Substitutions in an antibody Fv modelled against sigma-70

Target, RNA polymerase subunit sigma-70 from Planctomycetota (possibly one domain): MTPDDELLKRAGEGDSESFEALYHRYRDWVHRLAWRFTSNEQDALDVLQETFIYLVRKLPGLRLTASMTTFLYPVVKHLSLNTRRKRSGGEIDDEALLAIPDPAVPQTSRAELAAALAGLHAEQREVVLMRFVDDMTLAEIAQALEVPTGTVKSRLHRALETLRNDPRTREYFA

Starting Fv (chains numbered sequentially; H: and L: mark heavy and light residues, and target residues are unprefixed): VH: QVQLVQSGAEVKKPGSSVKVSCKASGYTSTSGFRHWVRQAPGQGLEWIGYIILYAGLSEYNQKFKDKATITADESTNTAYMELSSLRSEDTAVYYCARLGYNKDYWGQGTLVTVSS VL: DIQMTQSPSTLSASVGDRVTITCSASSSVSDVHWYQQKPGKAPKLLIYTTDNLQSGVPARFSGSGSGTEFTLTISSLQPDDFATYYCHQYLSYRSTFGQGTKVEVK

Computed backbone of the complex, before any changes:
Amino acid sequence: MTPDDELLKRAGEGDSESFEALYHRYRDWVHRLAWRFTSNEQDALDVLQETFIYLVRKLPGLRLTASMTTFLYPVVKHLSLNTRRKRSGGEIDDEALLAIPDPAVPQTSRAELAAALAGLHAEQREVVLMRFVDDMTLAEIAQALEVPTGTVKSRLHRALETLRNDPRTREYFA
Amino acid sequence: QVQLVQSGAEVKKPGSSVKVSCKASGYTSTSGFRHWVRQAPGQGLEWIGYIILYAGLSEYNQKFKDKATITADESTNTAYMELSSLRSEDTAVYYCARLGYNKDYWGQGTLVTVSS
Amino acid sequence: DIQMTQSPSTLSASVGDRVTITCSASSSVSDVHWYQQKPGKAPKLLIYTTDNLQSGVPARFSGSGSGTEFTLTISSLQPDDFATYYCHQYLSYRSTFGQGTKVEVK
Repeated sequence: MTPDDELLKRAGEGDSESFEALYHRYRDWVHRLAWRFTSNEQDALDVLQETFIYLVRKLPGLRLTASMTTFLYPVVKHLSLNTRRKRSGGEIDDEALLAIPDPAVPQTSRAELAAALAGLHAEQREVVLMRFVDDMTLAEIAQALEVPTGTVKSRLHRALETLRNDPRTREYFA
Repeated sequence: QVQLVQSGAEVKKPGSSVKVSCKASGYTSTSGFRHWVRQAPGQGLEWIGYIILYAGLSEYNQKFKDKATITADESTNTAYMELSSLRSEDTAVYYCARLGYNKDYWGQGTLVTVSS
Repeated sequence: DIQMTQSPSTLSASVGDRVTITCSASSSVSDVHWYQQKPGKAPKLLIYTTDNLQSGVPARFSGSGSGTEFTLTISSLQPDDFATYYCHQYLSYRSTFGQGTKVEVK
């Protein structure tokens, strides 16, 4: 699998095949992430399109200092929250934005897991999803959220403690 | 060492506009966020908004949405804030900052005075 | 956006006193940050993530709290500690500051 930095370099030099490879590598993740924030399929598709239009515009000379997911996460979040706010005509409670179940959760237990996750503080829930669904490292999460690594660790610890004590999820955490 | 250096003090008449700059030096990453915060005389801190420098994407406190425009020049690692239709109530020190990251950085502040 | 309310607004204290400042959030948050500001200067981060001291901050400063209630404590006030203190909340890149607490000489 060709590294992202090589694909970005080639795409920035005009190689459409390299850009297409980047698109197919990240399309589904960007779409799922946008859906988590917008809770609306059309909005999520609009955010997906805007994210890759943004990426095309930045490609000439773009050199990542972090992973592609770390680079794109704030862009997708910003676009998603703005799109959702425009639909609602006002400010949105960010704690509600991450309640959407991840498709990887088994269907029968999805509602219980989603409900347990919805009971977490929004900041804790976001870090849990970034760590365990998006497979981001603690350092990547800290960078993407613009918080100290110690903050990420503290939020994860408290979230896992809450989930261990929740009857709906306790059996998954001995 | 990372420093955020802001443009100098401004005296403006009501109805005019002002553009304040905030340049980062000693910082190798052009990525990340730049925030703007104001403090009116004798008052507390008010968050104005942010920009994601590498993306050129801005977000605002609703109070300032029609007052402030935040932009950036990534190549010079400089953020800008333009305040429009100035009124005497806009007299304040305006700070740029990098909030919430591993280490907070604040500019020295830019006093904007609006008087006839 | 989440509102942050500090108490008290002004506090008169003497060197050696134990000082406690509280911060209430309008809805539950995971953590808050605390800043110190002296006249004519930019705010300085003291405590991040509720209870972590920033590098170079004296051990007499401590933070605690959860949910909607958070506290900054100075165990034995020193002359350098007369300043204004702000709690700060940071969620989805958006910031909210408390209105501030001025600690002044009694």

All structures were predicted, and each substitution's effect was inferred from the computed interface rather than measured.

1. The first round introduced L:S30T/L91K/S92Y. L:Ser30 had rested against target Glu123, L:Leu91 against Asp94 and Glu123, and L:Ser92 had hydrogen-bonded to Lys77. Predicted affinity fell sharply. The Fv sat elsewhere, with L:Thr30 against Glu13 and L:Tyr92 against Gly12, Leu59 and Pro60. The original site may not have accommodated the added bulk and charge.

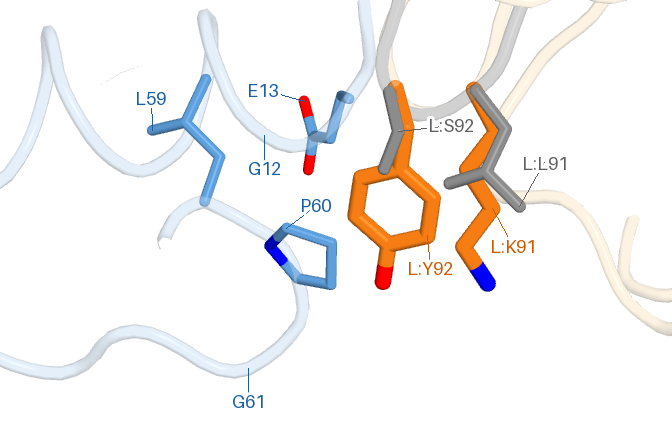
L:S92Y/L91K near target Gly12, Glu13 and Pro60, with the old binder overlaid on the new pose (old side chains gray, new orange, target blue). Here and below, any dashes link polar atoms that lie close in one sampled model; the discussion ignores those that don't recur across predictions.

2. H:Y50W/L57E and L:D51G were made in the starting design. H:Tyr50 had hydrogen-bonded to His78, H:Leu57 had packed against His78 and Leu79, and L:Asp51 had grazed Arg158. The calculation strongly disfavored the set. No reliable placement emerged, possibly because a larger ring and a carboxylate disrupted the fit around His78.

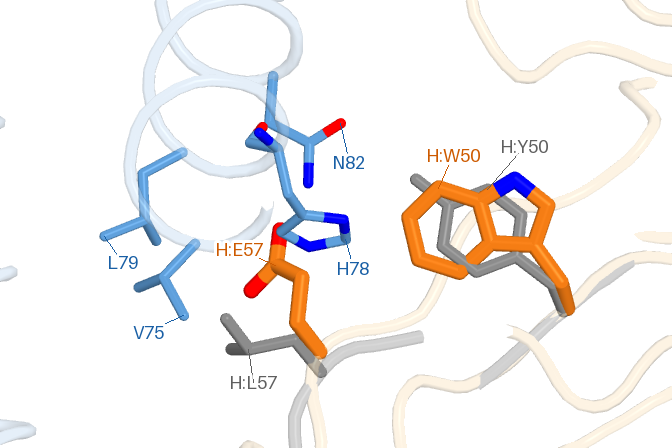
H:L57E/Y50W overlaid on the earlier pose, near target Val75, His78 and Leu79.

3. Next came H:Y101E and L:V29I/D31E. H:Tyr101 had lain against Glu146, L:Val29 had brushed His121 and Glu123, and L:Asp31 had formed a salt bridge with Arg155. The modelled interface improved, and this became the working design. L:Glu31 kept the bridge despite approaching the like-charged Glu123, L:Ile29 remained peripheral, and H:Glu101 only grazed Pro148. Neighbouring L:Ser30 gained a hydrogen bond to Glu123, suggesting a better-seated CDR-L1, though no single substitution could be credited.

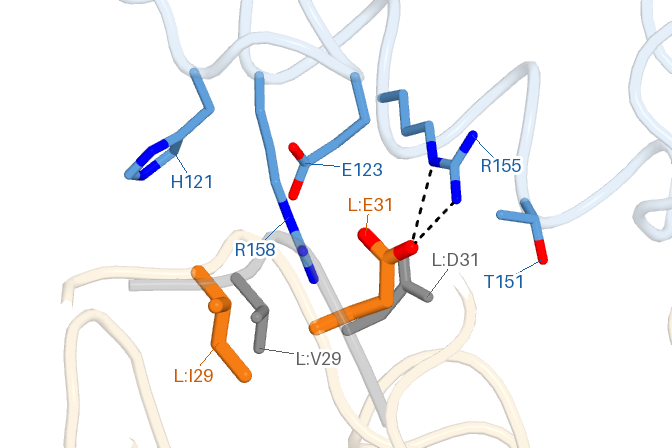
L:D31E/V29I near target His121, Glu123 and Arg155.

4. L:I29P/Y48K/Y93F altered the peripheral L:Ile29, the framework residue L:Tyr48 on Pro148, and L:Tyr93, which had contacted Pro74, Lys77 and Leu145 and hydrogen-bonded to the Ala144 backbone. The combination was predicted to be harmful. L:Lys48 and L:Phe93 preserved the packing, but the Ala144 bond disappeared with the hydroxyl. L:Pro29 made no lasting contact, and CDR-L1 lost hydrogen bonds to His121, Glu123 and Arg158. These losses probably outweighed a new salt bridge between L:Glu31 and Arg158.

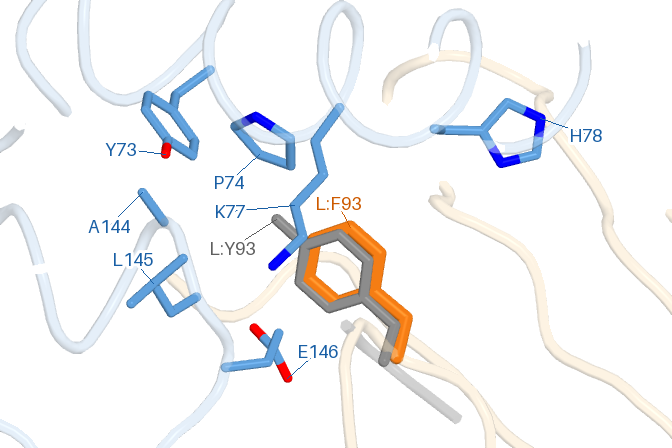
L:Y93F near target Pro74, Lys77, Ala144 and Leu145.

5. H:Y54I and L:Y90S/Y93L replaced three tyrosines. H:Tyr54 had packed against Phe71 and hydrogen-bonded to its backbone, while its own backbone bonded to Lys58. L:Tyr90 had covered Glu146 and Val147, and L:Tyr93 had spanned Pro74, Lys77 and Leu145. Predicted affinity dropped steeply. The Fv could not be placed with confidence, plausibly because both chains had lost broad aromatic surfaces.

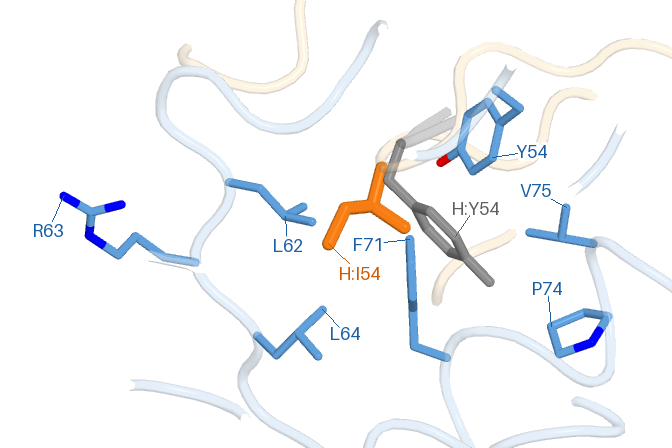
H:Y54I near target Tyr54, Phe71 and Pro74.

6. This round combined H:F33L/I52H with L:Y93K. All three original residues had touched Pro74, with H:Phe33 also reaching Glu146, H:Ile52 His78, and L:Tyr93 Lys77. The modelled interface deteriorated markedly. In a shifted pose, H:Leu33 and H:His52 made no consistent contact, H:Tyr54 left Phe71, and L:Lys93 lay near Lys77. Lost nonpolar packing and repulsion between the lysines were likely contributors.

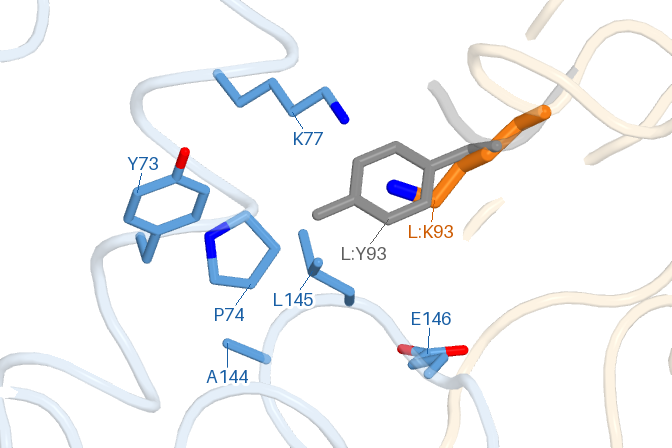
L:Y93K near target Pro74, Lys77 and Leu145.

7. H:F33T/Y54F and L:Y48N changed the rings lying against Pro74 and Glu146 (H:Phe33), Phe71 (H:Tyr54) and Pro148 (L:Tyr48). They were predicted to be very harmful. With no dependable pose, the cause stayed uncertain, although two rings had become small polar groups and H:Phe54 lacked the hydroxyl for bonding to the Phe71 backbone.

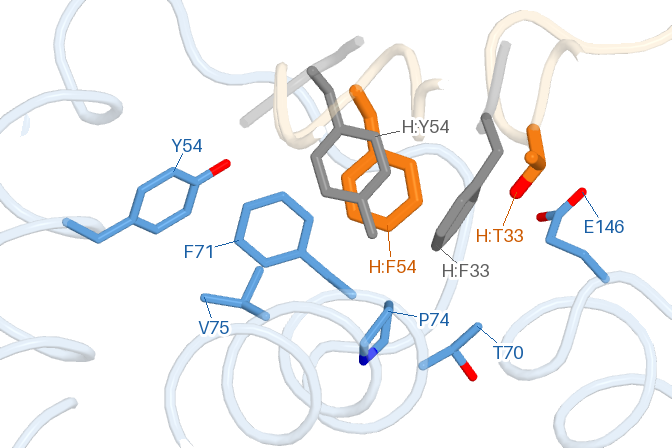
H:Y54F/F33T near target Phe71, Pro74 and Glu146.

8. H:Y54V/S58W was paired with L:Y48M. H:Tyr54 had engaged Lys58 and Phe71, H:Ser58 had skimmed His78, and L:Tyr48 had met Pro148. The variant was heavily disfavored by the calculation. Its position was unresolved; valine may have been too short to replace the tyrosine, and tryptophan may have crowded CDR-H2.

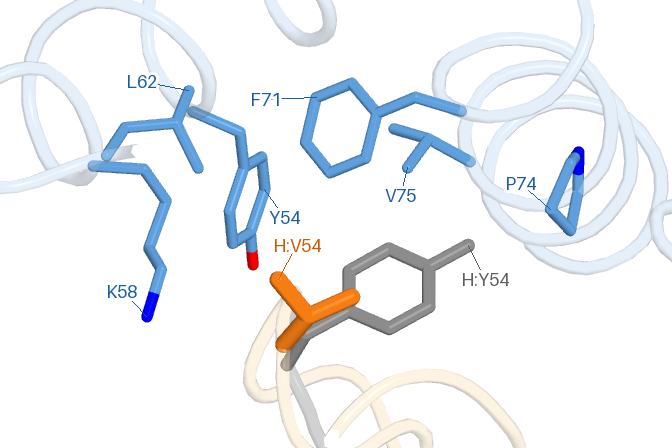
H:Y54V near target Tyr54, Lys58 and Phe71.

9. L:E31N/Y90S/Y93L replaced the salt-bridge partner of Arg155 and the two CDR-L3 tyrosines lying along Ala144 to Val147. Predicted affinity was essentially unchanged, and the working design was retained. The pose, however, was different: L:Leu93 rested on Gly14, Ser16 and Phe19, L:Ser90 brushed Glu13 and Gly14, and L:Asn31 had no regular partner. The tie thus seemed to reflect another site, and did not show that these residues were dispensable at the original one.

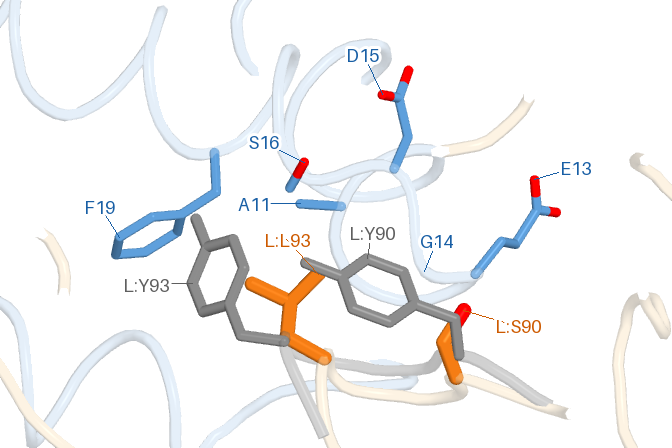
L:Y93L/Y90S near target Glu13, Gly14 and Phe19, with the old binder overlaid on the new pose.

10. H:G100W and L:T49W/Y93I followed. H:Gly100 had shared a backbone hydrogen bond with Val147, L:Thr49 had bonded to Thr151, and L:Tyr93 to the Ala144 backbone. Computed affinity fell substantially. No convincing complex formed, perhaps because tryptophans could not fit where small residues had approached the target closely, while isoleucine lacked the tyrosine's reach and hydroxyl.

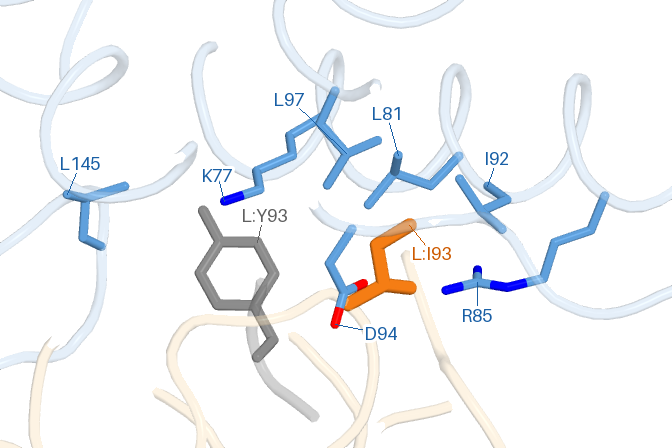
L:Y93I overlaid on the earlier pose, near target Lys77, Leu81 and Leu145.

11. The substitutions were H:L99V/K103G and L:S92G. H:Leu99 had only grazed Glu146, H:Lys103 had made no lasting contact, and L:Ser92 had hydrogen-bonded to Lys77. Predicted affinity rose, and all three entered the working design. H:Val99 packed along Glu146, Val147 and Pro148, and its backbone bonded to Glu146, while both glycines made only glancing contacts. L:Tyr48 gained Gly150 and L:Thr49 gained Ser154 and Arg158, although the Lys77 bond and some CDR-L1 bonds were lost. Together, the smaller side chains may have let the Fv settle closer to the target's Glu146 to Pro148 loop.

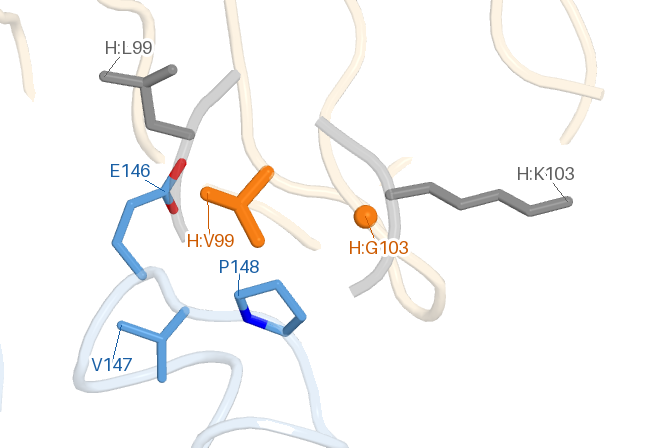
H:L99V/K103G near target Glu146, Val147 and Pro148, with the old binder overlaid on the new pose.

12. H:F33R/Y54Q/A55L was applied to that design. H:Phe33 had contacted Pro74 and Glu146, H:Tyr54 had held Lys58 and Phe71, and H:Ala55 had skimmed target Tyr54 and Val75. The calculation strongly disfavored the result. The pose moved, and although H:Leu55 packed against target Tyr54 and His78, H:Arg33 and H:Gln54 made only slight contact. H:Tyr50 lost His78 and H:Ile52 lost Pro74. Flexible polar side chains were probably poor replacements for rings on this largely nonpolar patch.

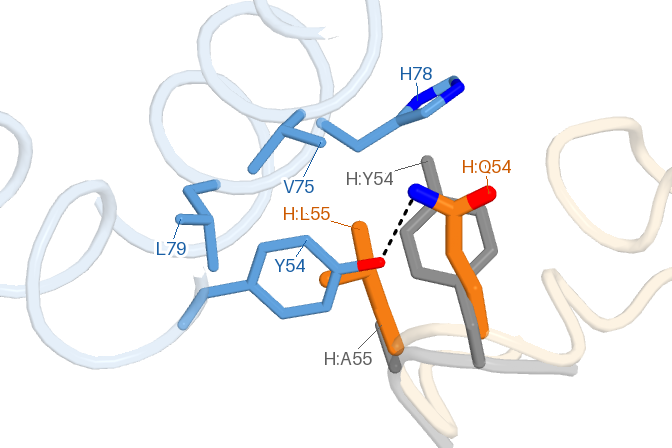
H:Y54Q/A55L near target Tyr54, Val75 and His78, with the old binder overlaid on the new pose.

13. H:Y54I/V99L came with L:R94P. H:Tyr54 had bonded to Lys58 and Phe71, H:Val99 had lined Glu146 to Pro148, and L:Arg94 had lain against the like-charged Arg85. The modelled interface deteriorated severely. H:Ile54 touched Leu62 and Phe71 without either hydrogen bond, H:Leu99 scarcely reached Glu146, L:Pro94 had no stable partner, and H:Tyr50 lost His78. Any relief of charge repulsion was apparently too small to compensate.

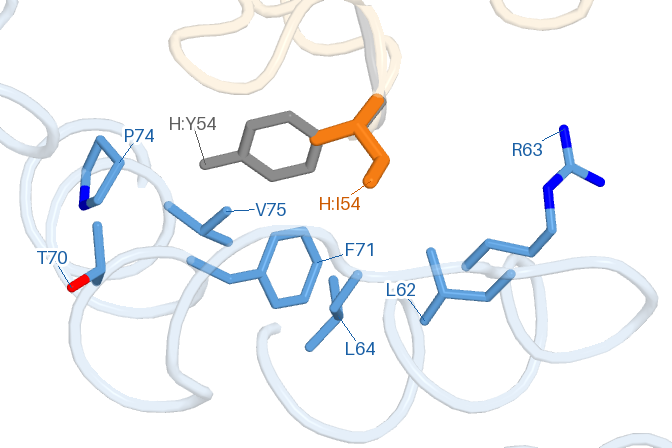
H:Y54I near target Leu62, Phe71 and Pro74.

14. H:I52T/V99R/G103Q changed H:Ile52 on Pro74 and His78, H:Val99 along Glu146 to Pro148, and H:Gly103 at the edge of Pro148. A large fall in predicted affinity followed. H:Thr52 and H:Gln103 made no persistent contact, and H:Arg99 packed only against Glu146, without a salt bridge. H:Tyr54 also lost its Phe71 hydrogen bond. A bulkier CDR-H3 and reduced nonpolar packing in CDR-H2 may both have contributed.

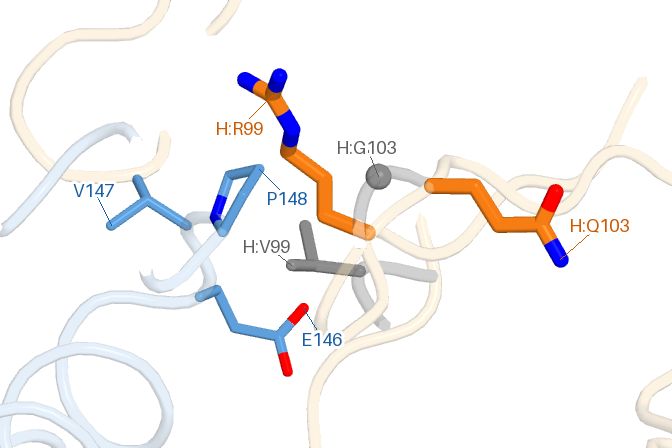
H:V99R/G103Q near target Glu146, Val147 and Pro148.

The best design came from round 11, carried H:L99V/Y101E/K103G and L:V29I/D31E/S92G, and had a confidently modelled interface that the calculation greatly favored over the start: VH: QVQLVQSGAEVKKPGSSVKVSCKASGYTSTSGFRHWVRQAPGQGLEWIGYIILYAGLSEYNQKFKDKATITADESTNTAYMELSSLRSEDTAVYYCARVGENGDYWGQGTLVTVSS VL: DIQMTQSPSTLSASVGDRVTITCSASSSISEVHWYQQKPGKAPKLLIYTTDNLQSGVPARFSGSGSGTEFTLTISSLQPDDFATYYCHQYLGYRSTFGQGTKVEVK

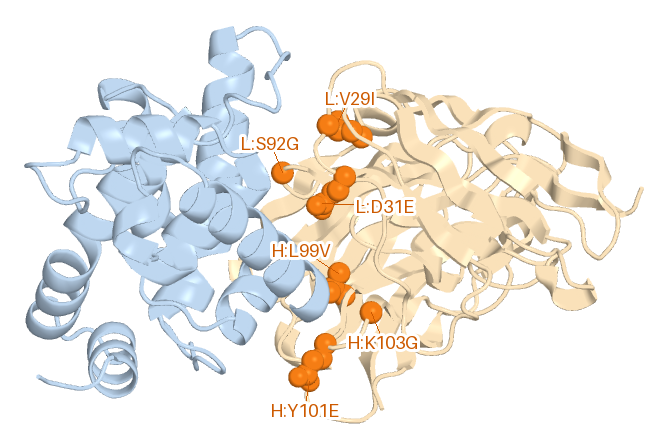
The final complex, with the target pale blue, the binder pale orange and side chains differing from the start as orange spheres.

The predictions favored aromatic and aliphatic side chains against the target helix running through Phe71, Pro74 and His78: H:Phe33, H:Ile52 and H:Leu57 for packing, with H:Tyr50 and H:Tyr54 adding hydrogen bonds. Along Ala144 to Pro148, they favored L:Tyr90 and L:Tyr93, which both packed and bonded to target backbone, beside a compact CDR-H3 containing H:Val99, H:Gly100 and H:Gly103. The polar helix beyond was matched by L:Thr49 at Thr151 and by acidic L:Glu31 and L:Asp51 at Arg155 and Arg158.

The calculation disfavored every set that replaced H:Tyr54, H:Phe33 or H:Ile52, enlarged H:Val99 or H:Gly100, or put lysine beside Lys77. Replacing L:Tyr93 was predicted to be harmless only when the Fv moved to another site. Because substitutions were always made in groups, each positional preference remained an inference.